# Substitutions in an antibody against a fungal RanBD1 domain

The target is a RanBD1 domain-containing protein from Agaricomycetes: MRVKKRQINPAYKVDTTTVVLTGEEDEETIHQVLGKLYVLLLPQNKWTERGTGQLRLNVRRFGGGGARLLMRKEAVLTVILDVTLFPGMKCFLAQDPRYIRFNAIEEGVTIHYSLRW

The starting binder is an antibody Fv: VH: QVQLVQSGGEVKKPGASVKVSCKASGYTDDFPFYSWVRQAPGQGLEWMGWIYRLSGTTNYEQKFQGRVTMTTDTSTGTAYMELRSLTSDDTAVYYCARGGWESEDPFSDGLMTVWGQGTTVTVSS VL: DIQLTQSPDSLAVSLGERATINCKSSQSLYDSDNKINYLAWYQQKPGQPPKLLIYWASKRASGVPDRFSGSGSGTDFTLTISSLQAEDVAVYYCQQSYDGIYTFGGGTKVDIK

Here is the predicted structure of the unmutated complex.
Amino acid sequence: MRVKKRQINPAYKVDTTTVVLTGEEDEETIHQVLGKLYVLLLPQNKWTERGTGQLRLNVRRFGGGGARLLMRKEAVLTVILDVTLFPGMKCFLAQDPRYIRFNAIEEGVTIHYSLRW
Amino acid sequence: QVQLVQSGGEVKKPGASVKVSCKASGYTDDFPFYSWVRQAPGQGLEWMGWIYRLSGTTNYEQKFQGRVTMTTDTSTGTAYMELRSLTSDDTAVYYCARGGWESEDPFSDGLMTVWGQGTTVTVSS
Amino acid sequence: DIQLTQSPDSLAVSLGERATINCKSSQSLYDSDNKINYLAWYQQKPGQPPKLLIYWASKRASGVPDRFSGSGSGTDFTLTISSLQAEDVAVYYCQQSYDGIYTFGGGTKVDIK
């Protein structure tokens, strides 16, 4: 998977007196890129748009590792991608360099994603 | 440039099976779908099915359900189509095909932009 | 399955004249979510595999001459060759990829009159 490095925008710093729990409080975002997420529907062989937002590569701040890809839809912030990285995970650069393909296993099923960035 | 090279022509007896291979050359495969299409002498094109390379998921035309098996070998970049219980009606040229990427368009899945040269299968008693 | 009916079965057109081929689908091929008509056109010359000409009803594939154009939406589609040339003698097929089961039309043979 190819992830473009981004400088952390100060607007993502949270005031400690206003508690908004995102589930990312124990994670550090090490890469972030704006993109549009697509999911492949089989057997229809159709890519369906799931949403646009920031794709974040998050690692745990403390303890024994674990990293995930997390993506929230712009404005409403609904989670549209939450995938733990695993040793067998495959990422492919598409022929068009603006697309990245990757897969995940969700409830025993392989799900195929494409991100336009 | 992707090129699809198919196995050579075959002559089979009724009741036999045939397995046609299709190998992509010079390509680390980033396009996931292979389709198989056949054409009987003097007839039109007939889609048989597709296989999604990365998961092995297949979708077959109803006419071929139970008689066809499509597989891939990702280590060699080869796709296979096996057709069983052959009859003279299965005499045809068999093509493999796959899509390509169009840089100005989102996804071109379902398109057949690269075709193999065809494999002639003749079924005769 | 979605049926595609091509008309005419064969067509003879004078060199330099317009050729028009129709394809009618038994159900709509329009996907409102992606705003795509899943209809393609292929050209096949004798002894050769098919060649993609038009995809998504109206988009010309890379390297296809400007004289080839596609139009239509929903159930009714047209391939037009604006000025027929000798190398355009072939059989033309429409193909749908709407629901994961693909089908081809019966083909239209184009000859020079």

Numbering runs sequentially along each chain. Antibody residues are labelled heavy or light, and unlabelled residues are the target's. All structures and changes in binding here are computed, not measured in the lab.

The site spans strands bearing Tyr38, Lys46, Trp47, Phe92, Arg101 and His112, with loops around Pro43 and Gln95. The starting antibody is our first working design, which is replaced only when a mutant improves on it.

## Light G100R

Light Gly100, in CDR-L3, grazes Pro43 and Gln44. Should arginine here be avoided?

Yes, predicted binding drops, and the mutant has no reliable placement on the target. A long, charged side chain may fit poorly so near this loop.

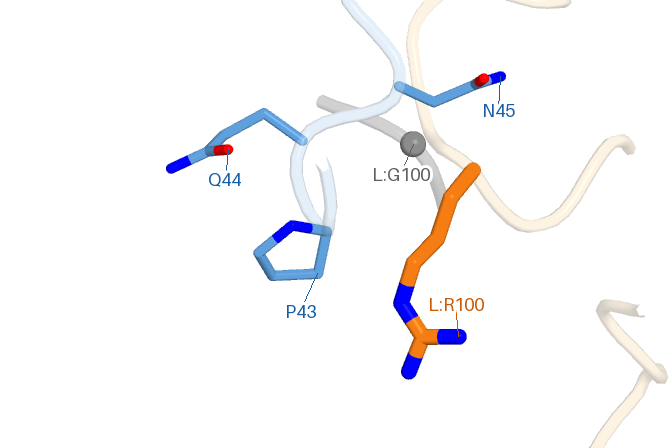
Light G100R near Pro43, Gln44 and Asn45, with the old residue gray, the new one orange and the target's residues blue. The close-ups each come from a single predicted structure, whose polar contacts are dashed; only those that persist from model to model count as bonds in the text.

## Heavy F107M

Heavy Phe107, in CDR-H3, rests against Tyr38 and Trp47. Does methionine raise, lower or preserve binding?

It preserves predicted binding and is not kept. Methionine meets the same rings, while heavy Asp105 and heavy Pro106 reach Tyr38 and heavy Glu104 forms a salt bridge with Arg116. A flexible hydrophobic side chain can apparently replace the ring.

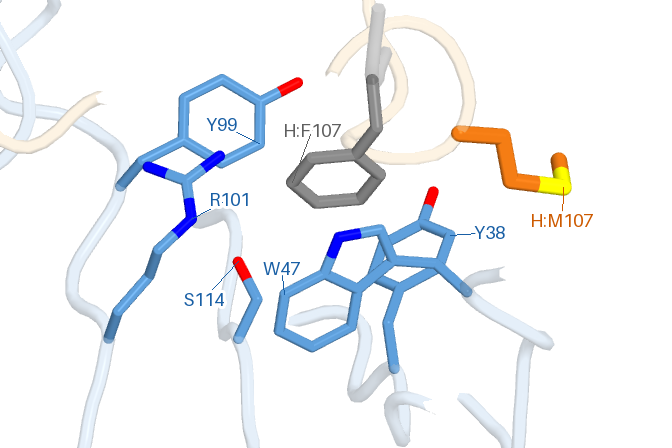
Heavy F107M beside Tyr38 and Trp47.

## Heavy Y27P, heavy F107I and light D31H

Heavy Tyr27 brushes Gln95, heavy Phe107 lies on Tyr38 and Trp47, and light Asp31 just reaches Lys46. Does replacing all three favour binding?

It disfavours binding in the prediction, which settles on no clear complex. Proline restricts the backbone, isoleucine branches close to it and histidine removes a negative charge, so any could be responsible.

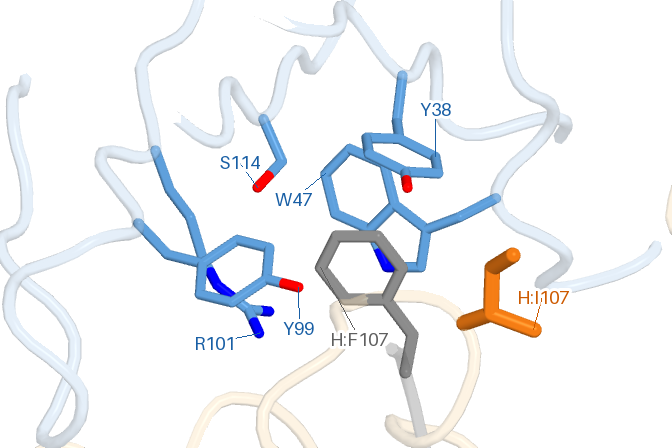
Heavy F107I with Tyr38, Trp47 and Tyr99.

## Heavy P106M, light Y38F and light G100S

Heavy Pro106 skims Tyr99, light Tyr38 leans on Lys46, and light Gly100 grazes Pro43 and Gln44. Is this mutant predicted to bind more strongly?

No, it appears to bind more weakly. Its placement is too uncertain for contacts to explain why.

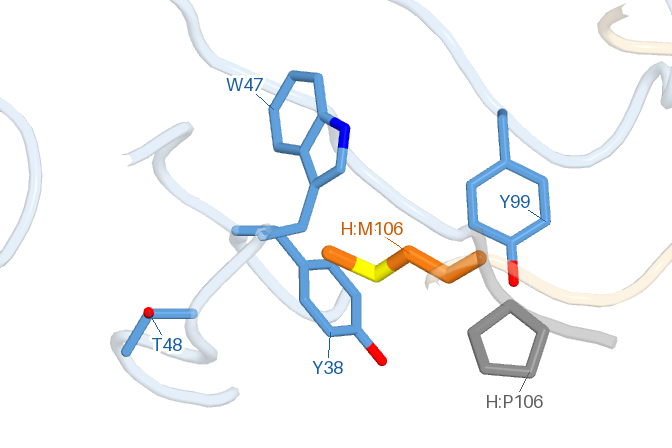
Heavy P106M near Trp47 and Tyr99, with the mutant laid onto the working design's pose.

## Heavy S55L, light Y38T and light G100H

Heavy Ser55, in CDR-H2, lightly touches Leu42 and His112. Light Tyr38 meets Lys46, and light Gly100 borders Pro43 and Gln44. Should this combination be avoided?

Yes, computed binding falls, and no dependable complex emerges. Arginine, serine and histidine at light position 100 have all accompanied losses, suggesting a preference for glycine, though only arginine is tested alone.

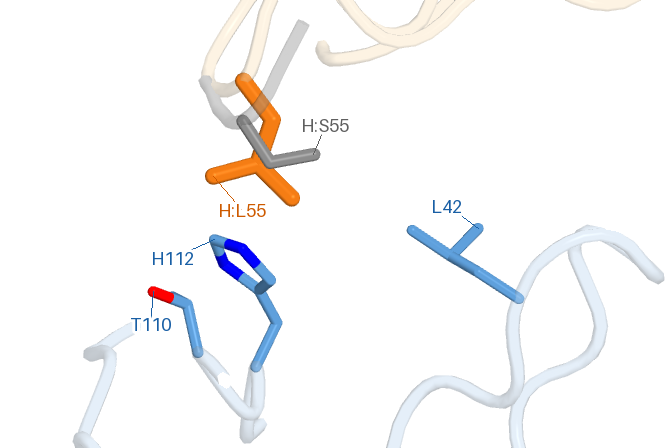
Heavy S55L beside Leu42, Thr110 and His112.

## Heavy Y27W, S55R and D109G

Heavy Tyr27 brushes Gln95, heavy Ser55 skims Leu42 and His112, and heavy Asp109 hydrogen-bonds to Trp47. Do these substitutions raise, lower or preserve binding?

They lower predicted binding and leave the docking uncertain. Glycine cannot make the aspartate's side-chain bond, but the two bulkier residues may also matter.

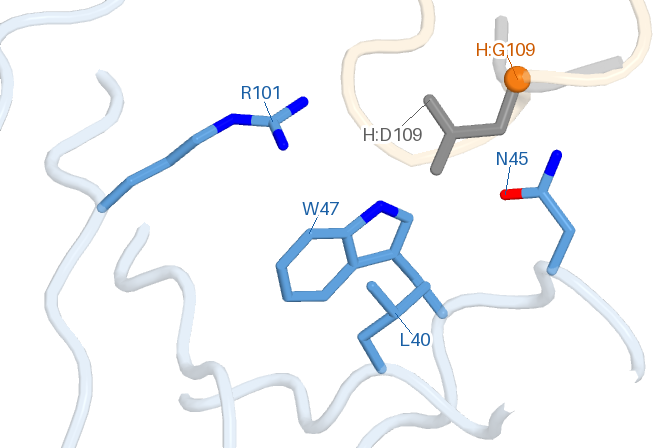
Heavy D109G near Trp47 and Arg101, with the mutant laid onto the working design's pose.

## Heavy F33I, heavy Y52F and light Y102H

Heavy Phe33 rests on Asn45, to which light Tyr102 hydrogen-bonds. Heavy Tyr52 covers Leu40, Leu42 and His112. Does this set favour or disfavour binding?

It is predicted to do neither and is set aside. The antibody shifts: heavy Ile33 and light His102 lack steady contacts, heavy Phe52 retains Leu40 and His112, and contacts with Pro43 and Lys46 are lost. Heavy Thr57 now hydrogen-bonds to His112 and heavy Pro106 meets Trp47, perhaps compensating.

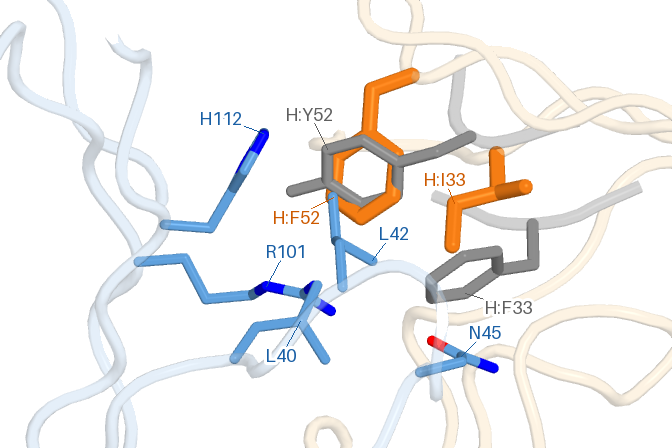
Heavy Y52F and F33I with Leu40, Leu42, Asn45 and His112.

## Heavy D109H

Heavy Asp109, the CDR-H3 partner of Trp47, now changes alone. Is the histidine mutant predicted to bind more strongly?

No, it appears weaker, with no trustworthy bound arrangement. Both replacements tried here remove a carboxylate, which plausibly suits the hydrogen bond from Trp47 and the positive charge of nearby Arg101.

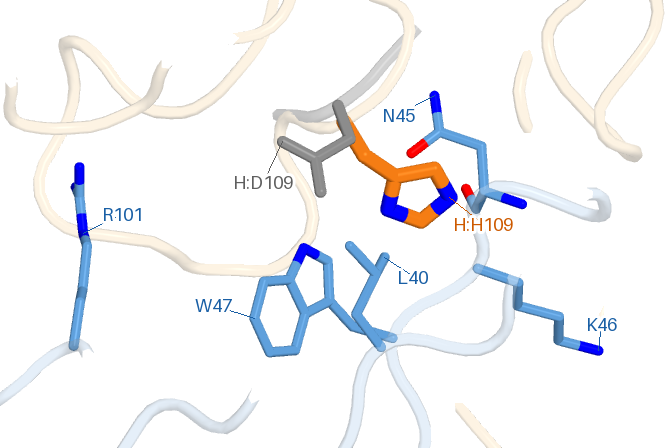
Heavy D109H among Asn45, Trp47 and Arg101.

## Heavy P32A

Heavy Pro32, in CDR-H1, sits against Arg101. Should alanine here be avoided?

No, it greatly boosts predicted binding, and this mutant becomes the working design. The alanine makes no steady contact, and heavy Trp101 leaves Arg101. However, heavy Phe31 settles onto Phe92 and Arg101, and heavy Asp30 forms a salt bridge with Lys90. Removing proline's constraint probably lets the loop present these neighbours better.

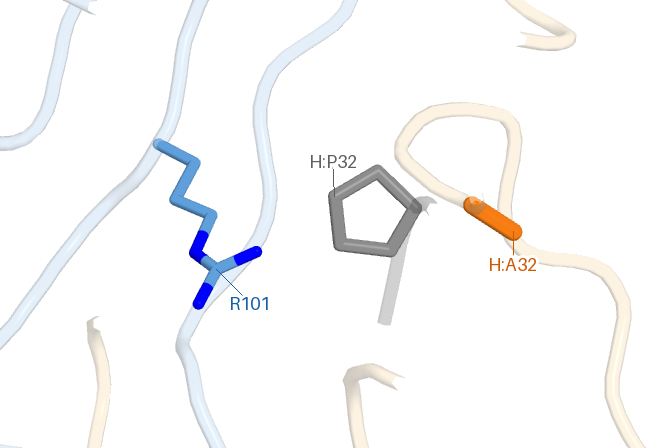
Heavy P32A beside Arg101.

## Heavy D29N

In the new working design, heavy Asp29 of CDR-H1 lies against Phe92. Does its neutral counterpart, asparagine, raise, lower or preserve binding?

It lowers modelled binding. The asparagine loses hold of Phe92, heavy Phe31 leaves Phe102, heavy Phe33 leaves Leu40 and heavy Phe107 leaves Tyr99. That lost packing may outweigh gains such as a backbone hydrogen bond from heavy Pro106 to Trp47.

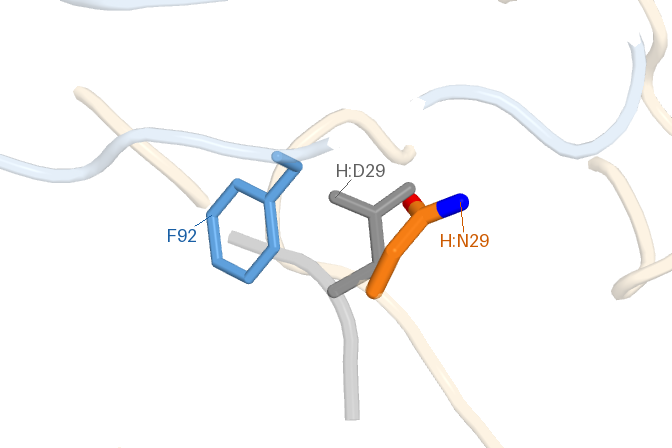
Heavy D29N beside Phe92.

## Heavy D29N, heavy E104H and light D99N

Heavy Asp29 contacts Phe92, heavy Glu104 brushes Gln95 and Asp96, and light Asp99 grazes Pro43 and Gln44. Is a mutant lacking these acids predicted to bind more strongly?

No, it appears to bind more weakly. Heavy Asn29 keeps Phe92 this time, and the other new residues remain peripheral. Despite some gains elsewhere, heavy Glu102 loses its backbone bond to Gln95 and light Tyr38 leaves Lys46. Shedding negative charge may be unhelpful at a site bearing lysine and arginine.

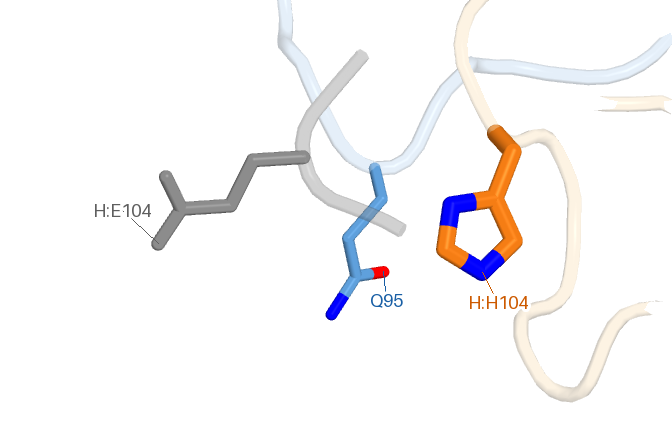
Heavy E104H near Gln95, with the working design laid onto the mutant's pose.

## Heavy D29N, L54E and W101G

Heavy Asp29 touches Phe92, and heavy Leu54 meets Lys90, Asn103 and His112. Heavy Trp101 lies along Leu93, Ala94 and Gln95. Does this combination favour or disfavour binding?

It favours predicted binding, and all three substitutions join the working design. Heavy Asn29 stays on Phe92, and heavy Glu54 rests against Lys90 and His112. Heavy Gly101 has no steady contact, but heavy Glu104 now reaches Ala94 and hydrogen-bonds to the Gln95 backbone.

An acid may suit Lys90, and losing tryptophan may let CDR-H3 rearrange. Neither change is isolated, and heavy D29N is unfavourable alone, so the credit belongs to the set.

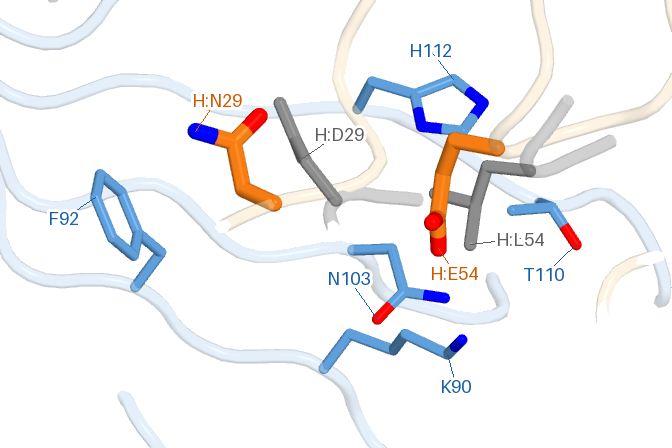
Heavy L54E and D29N with Lys90, Phe92 and His112.

## Heavy W50Y, heavy P106V and light N34W

Heavy Trp50 rests on Pro43. Heavy Pro106 nestles among Trp47, Tyr99, Arg101 and Ser114, its backbone hydrogen-bonded to Trp47. Light Asn34 bonds to the Trp47 backbone. Should these substitutions be avoided?

Yes, predicted binding drops sharply, and no convincing complex remains. Disturbing both the side-chain and backbone partners of Trp47 is a plausible cause, though the three effects cannot be separated.

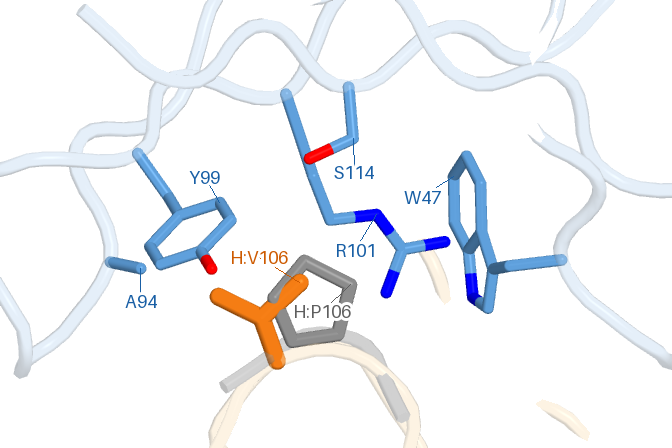
Heavy P106V among Trp47, Tyr99, Arg101 and Ser114.

## Heavy G110N

Heavy Gly110, in CDR-H3, only just reaches Asn45. Does asparagine raise, lower or preserve binding?

It lowers computed binding, even though the new side chain lies against Asn45 and hydrogen-bonds to its backbone. Heavy Glu54 loses its packing with Lys90, and heavy Glu104 lets go of Ala94 and Gln95. The local gain seems to cost more across the interface.

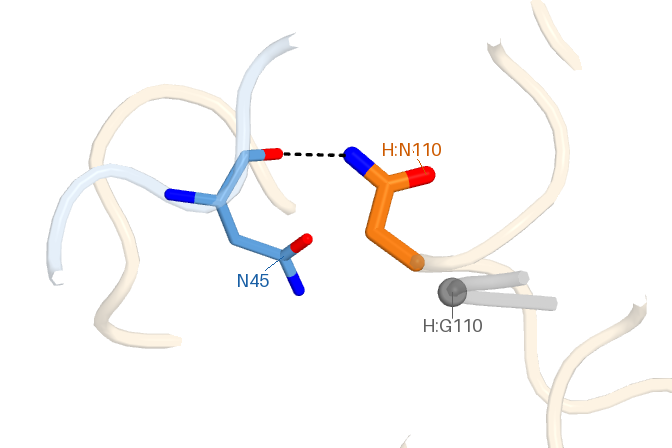
Heavy G110N beside Asn45.

## Heavy F33L

Heavy Phe33, in CDR-H1, presses on Leu42 and Asn45. Does the smaller leucine favour or disfavour binding?

It favours predicted binding and is kept. Leucine merely grazes Asn45, and contacts with Pro43 are lost, but heavy Phe31 gains Lys90, Cys91 and Phe102. Leucine may help that neighbour seat more fully. Isoleucine brought no gain in an earlier combination, so shape or context probably matters as well as size.

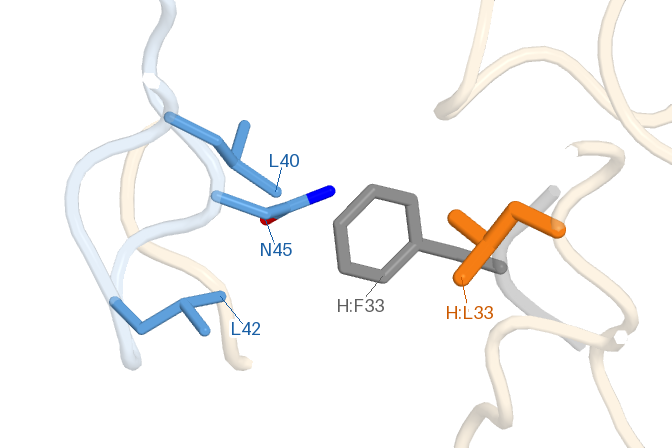
Heavy F33L with Leu40, Leu42 and Asn45.

## What this target wants

The best design carries heavy D29N, P32A, F33L, L54E and W101G, and is predicted to bind far better than the start: VH: QVQLVQSGGEVKKPGASVKVSCKASGYTNDFALYSWVRQAPGQGLEWMGWIYRESGTTNYEQKFQGRVTMTTDTSTGTAYMELRSLTSDDTAVYYCARGGGESEDPFSDGLMTVWGQGTTVTVSS VL: DIQLTQSPDSLAVSLGERATINCKSSQSLYDSDNKINYLAWYQQKPGQPPKLLIYWASKRASGVPDRFSGSGSGTDFTLTISSLQAEDVAVYYCQQSYDGIYTFGGGTKVDIK

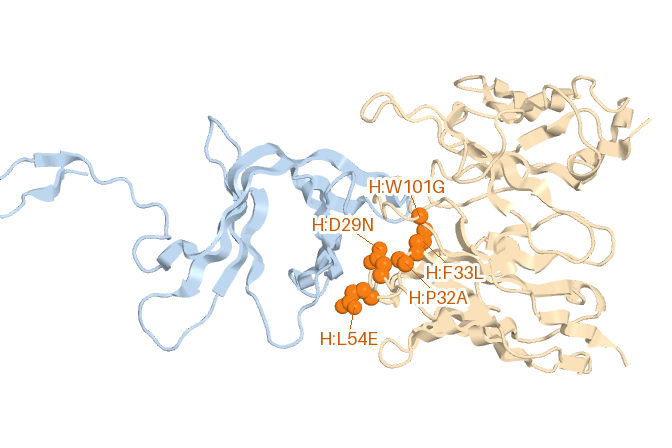
The final complex, with the target pale blue, the antibody pale orange and the substituted side chains as orange spheres.

The predictions favour hydrophobic packing in two regions. Aromatic heavy Phe31 lies among Phe92, Arg101 and Phe102, apparently helped by alanine and leucine at heavy positions 32 and 33. Heavy Pro106 and heavy Phe107 cover Trp47, with methionine tolerated at the latter position. Alongside them, heavy Tyr52 covers Leu40, Asn45 and His112.

They also favour acids facing the target's positive charges: heavy Asp30 and heavy Glu54 at Lys90, heavy Asp109 at Arg101, and light Asp31 and light Asp33 at Lys46. Small polar side chains supply hydrogen bonds, from heavy Ser55 and heavy Thr57 to His112 and from light Asn34 to the Trp47 backbone.

The predictions argue against proline at heavy position 32, replacing heavy Asp109, enlarging light Gly100 or heavy Gly110, and changing several partners of Trp47 at once.